# Fitting a nanobody to a TNase-like domain

How can one binder satisfy both greasy and charged chemistry? The target, a TNase-like domain-containing protein from Nostocales, presents hydrophobic side chains on a helix and neighboring strands, next to a loop rich in glutamate. Burying the former is generally favorable, while burying the latter without polar partners is costly.

Target sequence: MPLSEDWTVASVADGDTITVKRDGETKKIRFCGIDAVEKQQKLGPQAKTYLQSLIDKGDGTVMVIPIEQDKYGRTVAEVFVKPRPGTPGYRSEEEIFLNGDMVRAGFARHYTRYSNNCPNKVVIEQSEQMAIASKAGVWNDPNAVPPWEFRKQKR

Starting nanobody: QVQLVETGGGLVQAGGSLRLSCATSGFDIRLYPVGWYRQAPGKERELVASIFLSGRTSYADSVKGRFTISRDNAKNTISLEMNSLKPDDTAVYYCNIRHPLVPDDNNWGQGTQVTVSS

Nothing is measured in a lab here: every structure and every outcome is computed. Numbering runs sequentially along each chain, without an antibody scheme. Mutations are always in the binder, and each round is compared with the template, the best design so far.

## Round 1: p.Arg30Gly and p.Pro33Val

What happens when CDR1 gives up an arginine and a proline?

Prediction: The pair is favored by the calculation and enters the template. Binder Arg30 only brushes target Val122 and Val123, and Gly30 brushes target Asn120. Position 33 has no steady contact either way.

The pose shifts. Binder Leu53 gains packing on target Phe97 and moves its backbone hydrogen bond from target Asn120 to Glu95, while binder Leu31 leaves target Gln126. Altered loop flexibility may let the nanobody settle differently, but neither mutation can be credited alone.

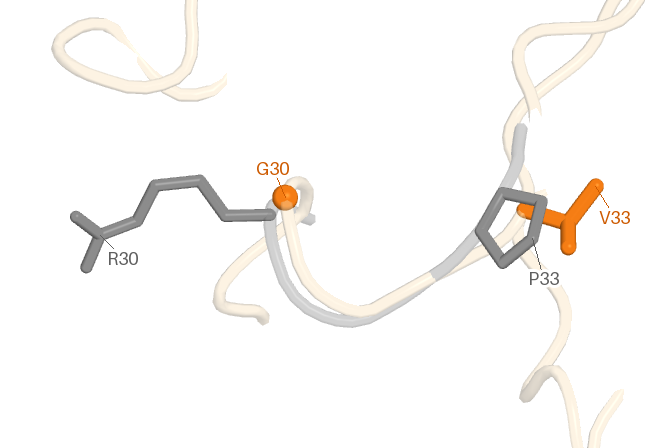
Mutations p.Arg30Gly and p.Pro33Val, with the old binder laid onto the new pose, old side chains gray and new ones orange; target residues, blue in close-ups, are too distant to draw here. Each close-up shows one of several predicted models, with close polar atoms joined by dashes; a bond that most other predictions lack is treated as absent in the text.

## Round 2: p.Pro100Val

How does valine compare with proline in CDR3?

Prediction: Valine outperforms proline in silico and is carried forward. Both pack on target Val123, so the differences lie nearby. Binder Leu101 gains packing on target Gln126 as binder His99 loses its hydrogen bond there, and binder Leu53 returns its backbone bond from target Glu95 to Asn120. Removing proline's ring may free CDR3 to lie better along the helix while keeping a hydrophobic contact.

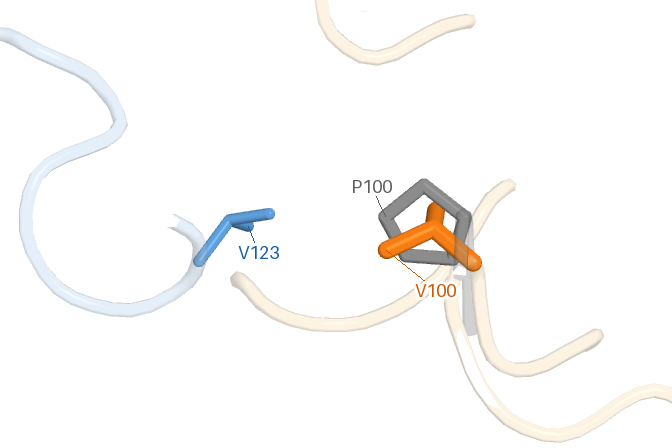
Mutation p.Pro100Val with target Val123.

## Round 3: p.Leu53Tyr and p.Arg56Asn

What do tyrosine and asparagine do in CDR2?

Prediction: Together they are strongly disfavored, and the template stays. Binder Leu53 normally nestles among target Phe80, Phe97, Asn120 and Val123. Binder Arg56 forms a salt bridge with target Asp6, hydrogen-bonds to Ser4 and rests on Met63. The mutant yields no reliable pose, so its contacts cannot be read. Crowding at 53 and lost charge at 56 are both plausible causes.

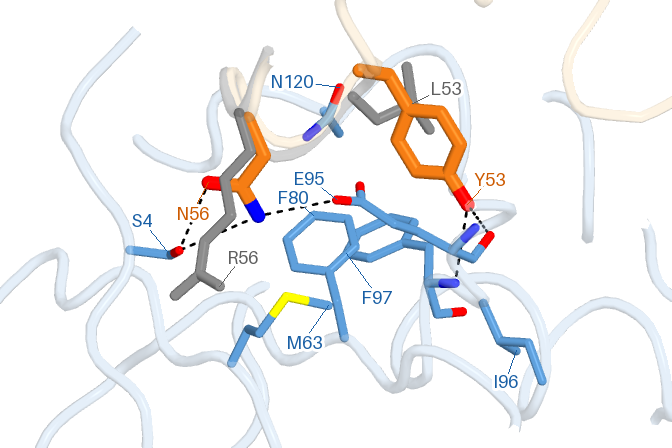
Mutations p.Leu53Tyr and p.Arg56Asn with target residues including Ser4, Met63, Phe80, Phe97 and Asn120.

## Round 4: p.Leu101Phe

How does an aromatic ring fare against the target helix?

Prediction: It underperforms badly in silico and is dropped. Binder Leu101 lies on target Val123, Gln126 and Met130. Phenylalanine keeps Val123 and Met130 but trades Gln126 for target Gly100 and Arg104. Binder Val100 also loses target Val123, and binder Leu53 stops packing on target Asn120. The ring seems to gain its new partners by unseating its neighbors.

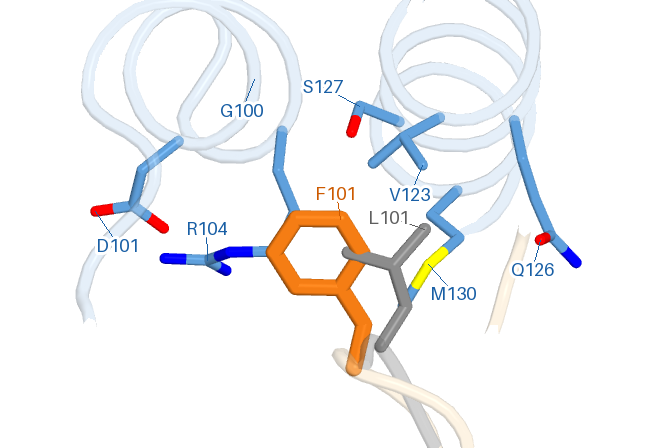
Mutation p.Leu101Phe with target residues including Gly100, Arg104, Val123, Gln126 and Met130.

## Round 5: p.Asp28Ser and p.Phe52Val

What follows from smaller side chains in CDR1 and CDR2?

Prediction: The combination is predicted to be harmful and is not kept. Binder Asp28 grazes target Val122, while Ser28 has no steady partner. Binder Phe52 spans target Glu93 and Glu95, but valine reaches only Glu95. Glutamate has a nonpolar stem that a ring can cover, so reduced coverage may matter, although the two mutations are not separated.

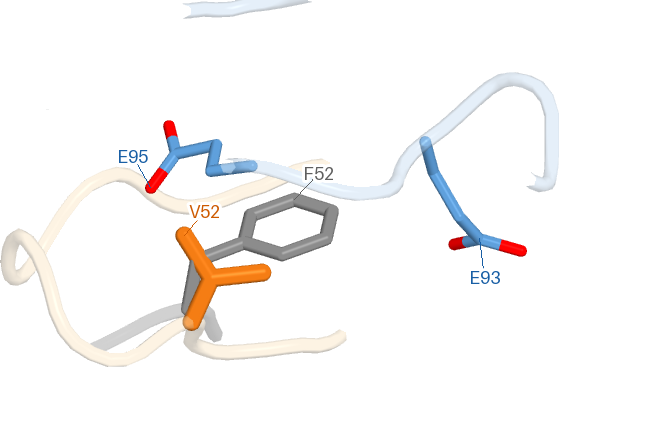
Mutation p.Phe52Val with target Glu93 and Glu95.

## Round 6: p.Arg56Leu and p.Ser58Tyr

What if CDR2 exchanges charge for nonpolar surface?

Prediction: The calculation disfavors the exchange, leaving the template unchanged. Binder Leu56 cannot reproduce arginine's bonds to target Ser4 and Asp6, and merely skims target Leu3, Met63 and Glu95. Binder Tyr58 packs on target Glu93, which serine hardly reaches. That added packing probably fails to repay the lost polar bonds.

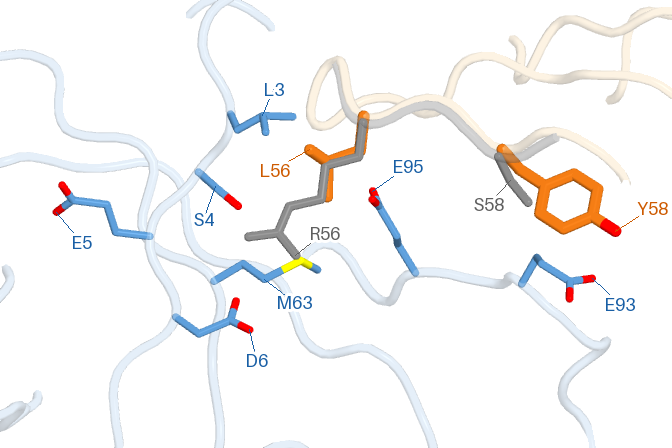
Mutations p.Arg56Leu and p.Ser58Tyr with target residues including Ser4, Asp6, Met63, Glu93 and Glu95.

## Round 7: p.Ser54Tyr

What changes when the hydroxyl at 54 moves onto a ring?

Prediction: Tyrosine is predicted to be very harmful, so serine stays. Binder Ser54 packs on target Phe80 and hydrogen-bonds to Glu95 through both backbone and side chain. Tyrosine keeps Phe80, adds target Met1, Pro2, Ile65 and Pro119, and bonds to Glu78 and Asn120 instead.

The pose shifts, with binder Phe52 leaving target Glu95 and binder Leu53 losing target Phe80 and its bond to Asn120. The bulk apparently displaces CDR2, showing that more contacts need not mean a better fit.

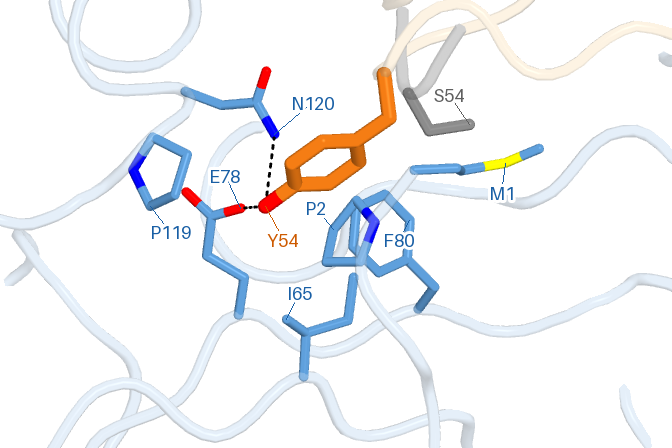
Mutation p.Ser54Tyr, with the old binder laid onto the new pose, and target residues including Met1, Ile65, Glu78, Phe80 and Asn120.

## Round 8: p.Phe52Glu and p.Ser54His

How do glutamate and histidine fare beside the acidic loop?

Prediction: This pair falls far behind the template in silico and is set aside. Binder Glu52 replaces phenylalanine's packing with a negative charge near target Glu95. Binder His54 still bonds to Glu95 and adds target Met63 and Ile65, but lacks serine's backbone bond. Binder Arg56 also loses target Ser4 and Asp6. Repulsion and crowding could each contribute.

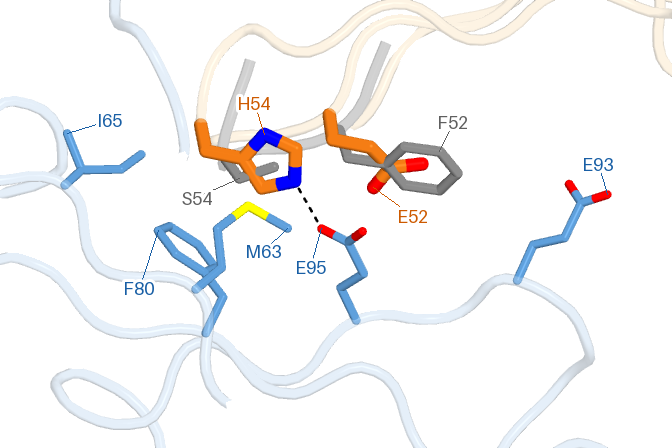
Mutations p.Phe52Glu and p.Ser54His with target Met63, Ile65, Phe80, Glu93 and Glu95.

## Round 9: p.Phe52Tyr and p.Arg98Gly

What comes of adding a hydroxyl in CDR2 and removing an arginine in CDR3?

Prediction: The result is heavily disfavored by the calculation and discarded. Binder Tyr52 packs along target Glu93, Glu94 and Glu95 and adds hydrogen bonds to Glu93. Binder Arg98 had packed on target Arg91, despite their like charges, and formed a salt bridge with Glu94, whereas glycine just grazes Arg91. Binder Ser54 also loses its backbone bond to target Glu95. The missing arginine is a reasonable suspect, but tyrosine is not cleared.

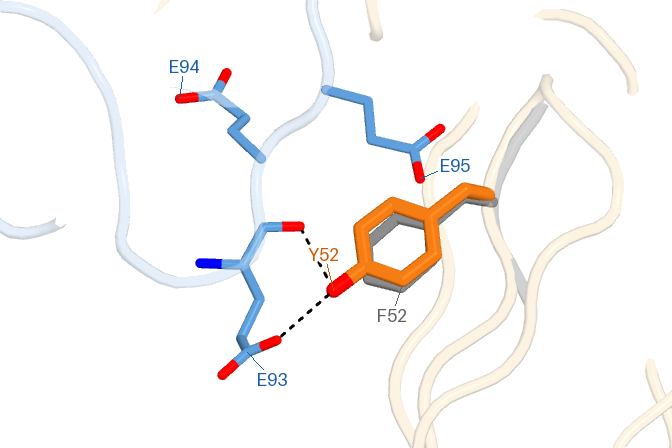
Mutation p.Phe52Tyr with target Glu93, Glu94 and Glu95.

## Round 10: p.Arg56Tyr and p.Leu101His

What do polar rings do at these positions?

Prediction: They are predicted to do considerable harm, and neither is retained. Binder Tyr56 gives up arginine's partners and only brushes target Lys82 and Glu95. Binder His101 leaves target Val123, Gln126 and Met130, bonding to target Asp101 and packing on Arg104. The pose shifts and binder Val100 loses target Val123, suggesting that one new hydrogen bond cannot replace the original anchors.

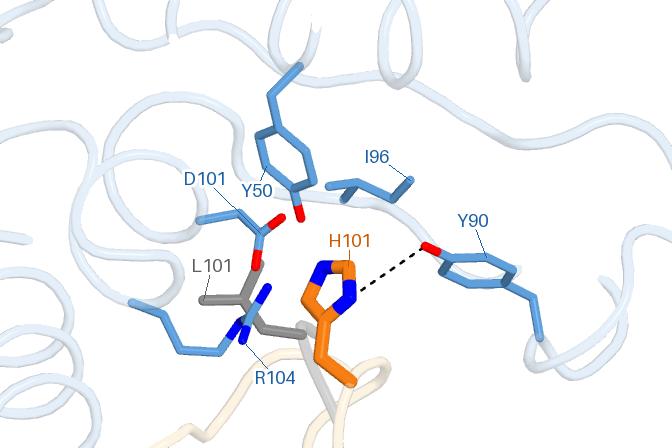
Mutation p.Leu101His, with the old binder laid onto the new pose, and target residues including Asp101 and Arg104.

## Round 11: p.Val34Leu and p.Leu101Tyr

How do larger residues at 34 and 101 fare?

Prediction: They underperform by a wide margin in silico, so the template stands. Binder position 34 has no steady target contact as either residue. Binder Tyr101 keeps target Met130 and reaches Arg104, but abandons Val123 and Gln126. Binder Val100 loses target Val123, as with the other rings at 101, and binder Leu31 loses target Val122. This pattern points toward tyrosine, though an internal effect of Leu34 remains possible.

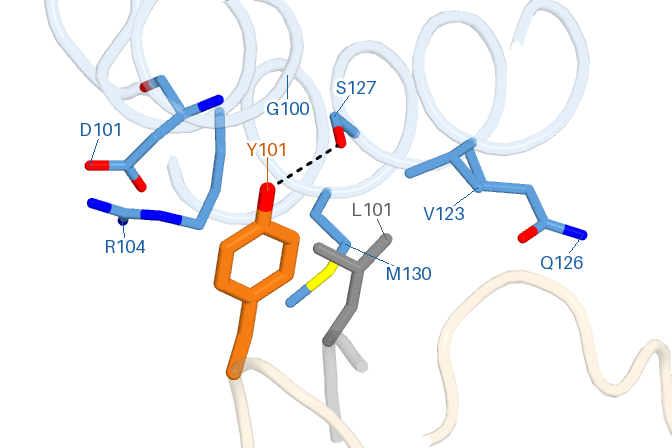
Mutation p.Leu101Tyr with target residues including Arg104, Val123, Gln126 and Met130.

## Round 12: p.Asp28Ser and p.Arg98His

What happens when serine and histidine replace two charged residues?

Prediction: The pair is disfavored and goes no further. Binder Ser28 again lacks aspartate's faint contact with target Val122. Binder His98 packs on and hydrogen-bonds to target Arg91, relieving the like-charge encounter but losing the salt bridge to Glu94. That bridge may be worth the repulsion, although Ser28 clouds the comparison.

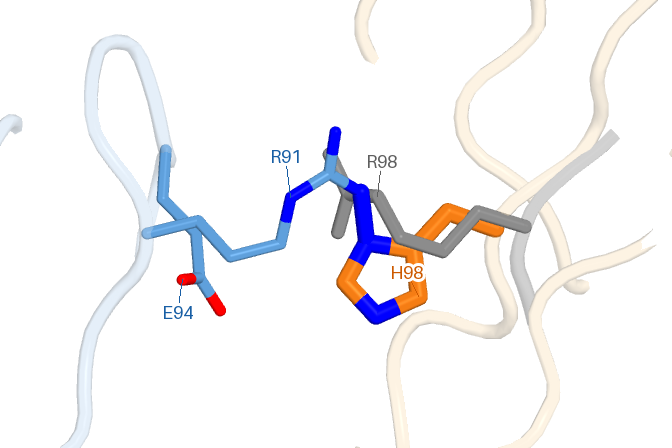
Mutation p.Arg98His with target Arg91 and Glu94.

## Round 13: p.Gly55Asn

What does adding a side chain at 55 do?

Prediction: It is predicted to be harmless but no real gain, so glycine remains. Binder Gly55 grazes target Met1, and asparagine packs against it. Chain ends are often mobile, which may explain why this contact counts for little.

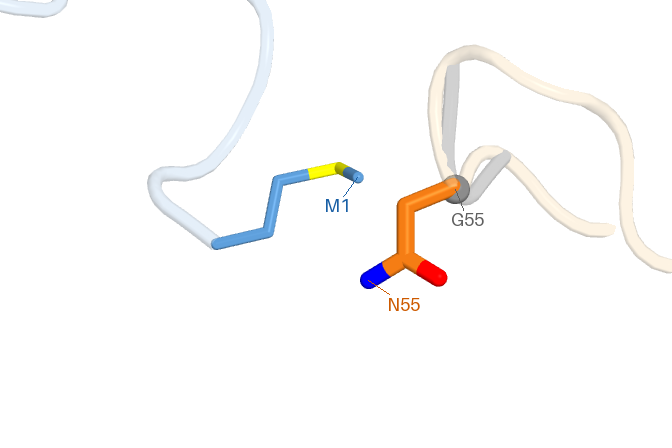
Mutation p.Gly55Asn with target Met1.

## Round 14: p.Ser58His

How does histidine compare with serine at 58?

Prediction: The calculation finds them about equal, and the template keeps serine. Binder His58 turns a glancing contact with target Glu93 into packing, apparently with little benefit. Tolerance of a ring here hints that p.Arg56Leu is the costlier mutation in round 6, though histidine is not tyrosine.

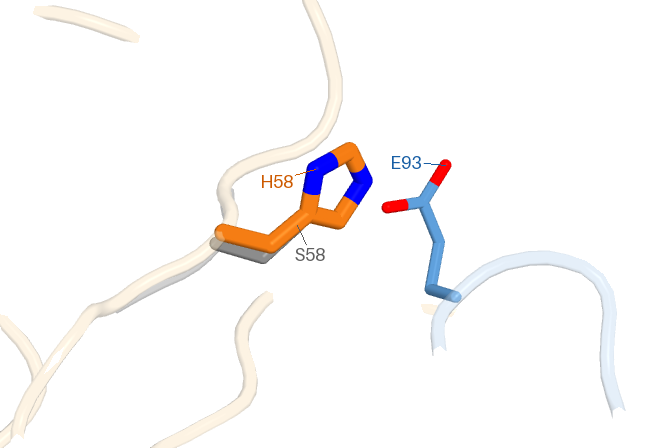
Mutation p.Ser58His with target Glu93.

## Round 15: p.Leu101Val

What happens with a shorter aliphatic side chain at 101?

Prediction: Valine performs about as well in silico, without displacing the template. Binder Val101 keeps target Gln126 and Met130 but not Val123. Binder Leu53 loses its backbone bond to target Asn120, while binder Phe52 gains target Glu94. Unlike the rings, valine leaves binder Val100 on target Val123, which may explain the tolerance.

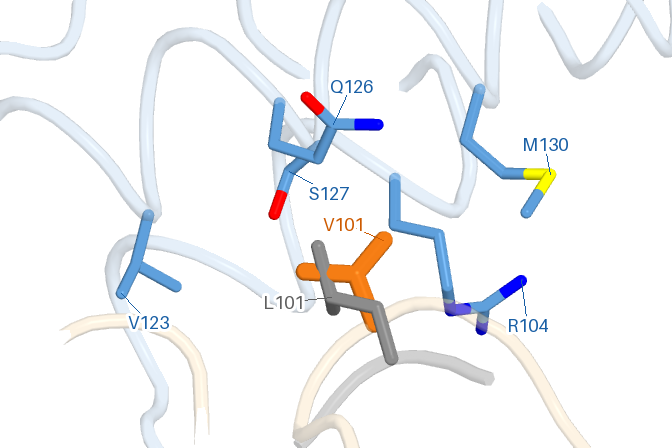
Mutation p.Leu101Val with target Arg104, Val123, Gln126, Ser127 and Met130.

## Round 16: p.Leu31Ile

What does moving a side-chain branch do in CDR1?

Prediction: Isoleucine is predicted to be harmful and is not adopted. Binder Leu31 covers target Val122, Val123 and Gln126, while isoleucine covers only the valines. Binder Val100 loses target Val123 and binder Leu53 loses its bond to target Asn120, although CDR3 gains contacts with target Gln126 and Ser127. Branching nearer the backbone may disturb how the loops share the helix.

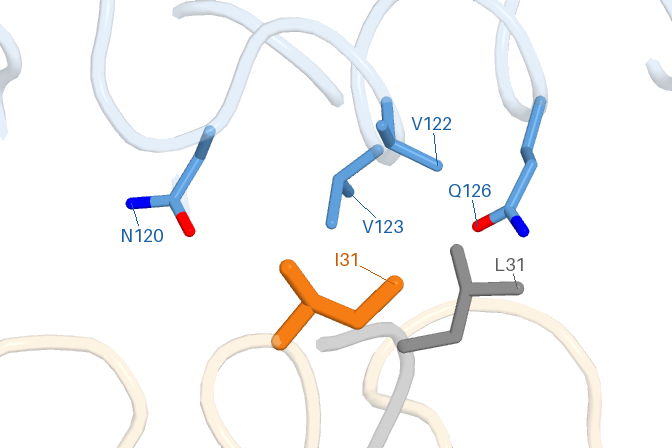
Mutation p.Leu31Ile with target Asn120, Val122, Val123 and Gln126.

## Round 17: p.Leu53Phe

How does phenylalanine fare among the target's own aromatic rings?

Prediction: It is sharply disfavored by the calculation, so leucine stays. Binder Phe53 packs on the same target Phe80, Phe97, Asn120 and Val123, while its backbone bond switches from Asn120 to Glu95. The contacts do not explain so large a drop, since round 1 includes the same switch. A tight fit is one possibility, consistent with the tyrosine design in round 3.

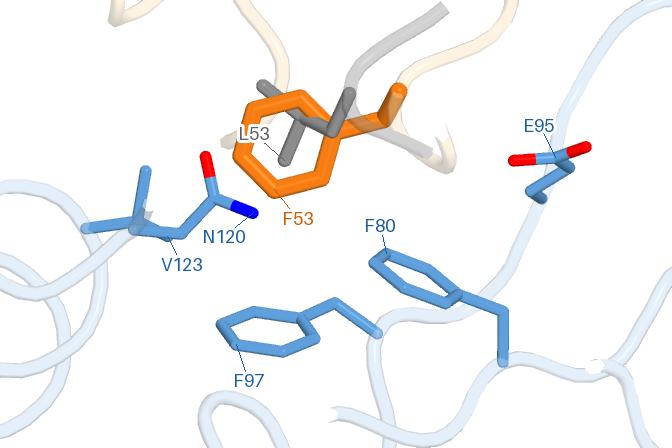
Mutation p.Leu53Phe with target Phe80, Glu95, Phe97, Asn120 and Val123.

## The resulting design

The best design is the round 2 template, carrying p.Arg30Gly, p.Pro33Val and p.Pro100Val. It far outperforms the starting nanobody in silico, with a confidently predicted interface.

Final sequence: QVQLVETGGGLVQAGGSLRLSCATSGFDIGLYVVGWYRQAPGKERELVASIFLSGRTSYADSVKGRFTISRDNAKNTISLEMNSLKPDDTAVYYCNIRHVLVPDDNNWGQGTQVTVSS

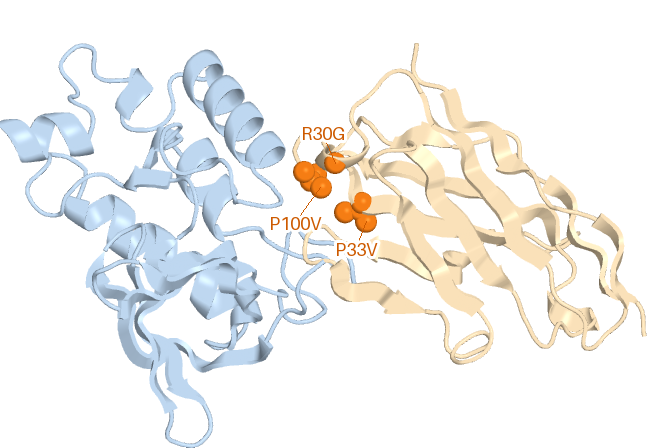
The whole final complex, with the target pale blue, the binder pale orange and side chains that differ from the start as orange spheres.

## What does this target want from a binder?

The predictions favor aliphatic side chains against the target helix bearing Val122, Val123, Gln126 and Met130: binder Leu31, Val100 and either leucine or valine at 101. Binder Leu53 suits the hollow beside target Phe80 and Phe97, and the small Ser54 supplies hydrogen bonds to target Glu95.

For the acidic residues, the calculations favor keeping binder Arg56 opposite target Asp6, binder Arg98 opposite target Glu94, and binder Phe52 across target Glu93 and Glu95. That evidence is less direct, because these positions change only in paired mutations. Binder Gly30 and Val33 are likewise supported only together, while positions 55 and 58 tolerate asparagine and histidine, respectively.

The predictions argue against rings at binder positions 53, 54 and 101, isoleucine at 31, and probably negative charge at 52 or loss of either interface arginine. Added contacts appear to be a poor trade when they unseat these anchors.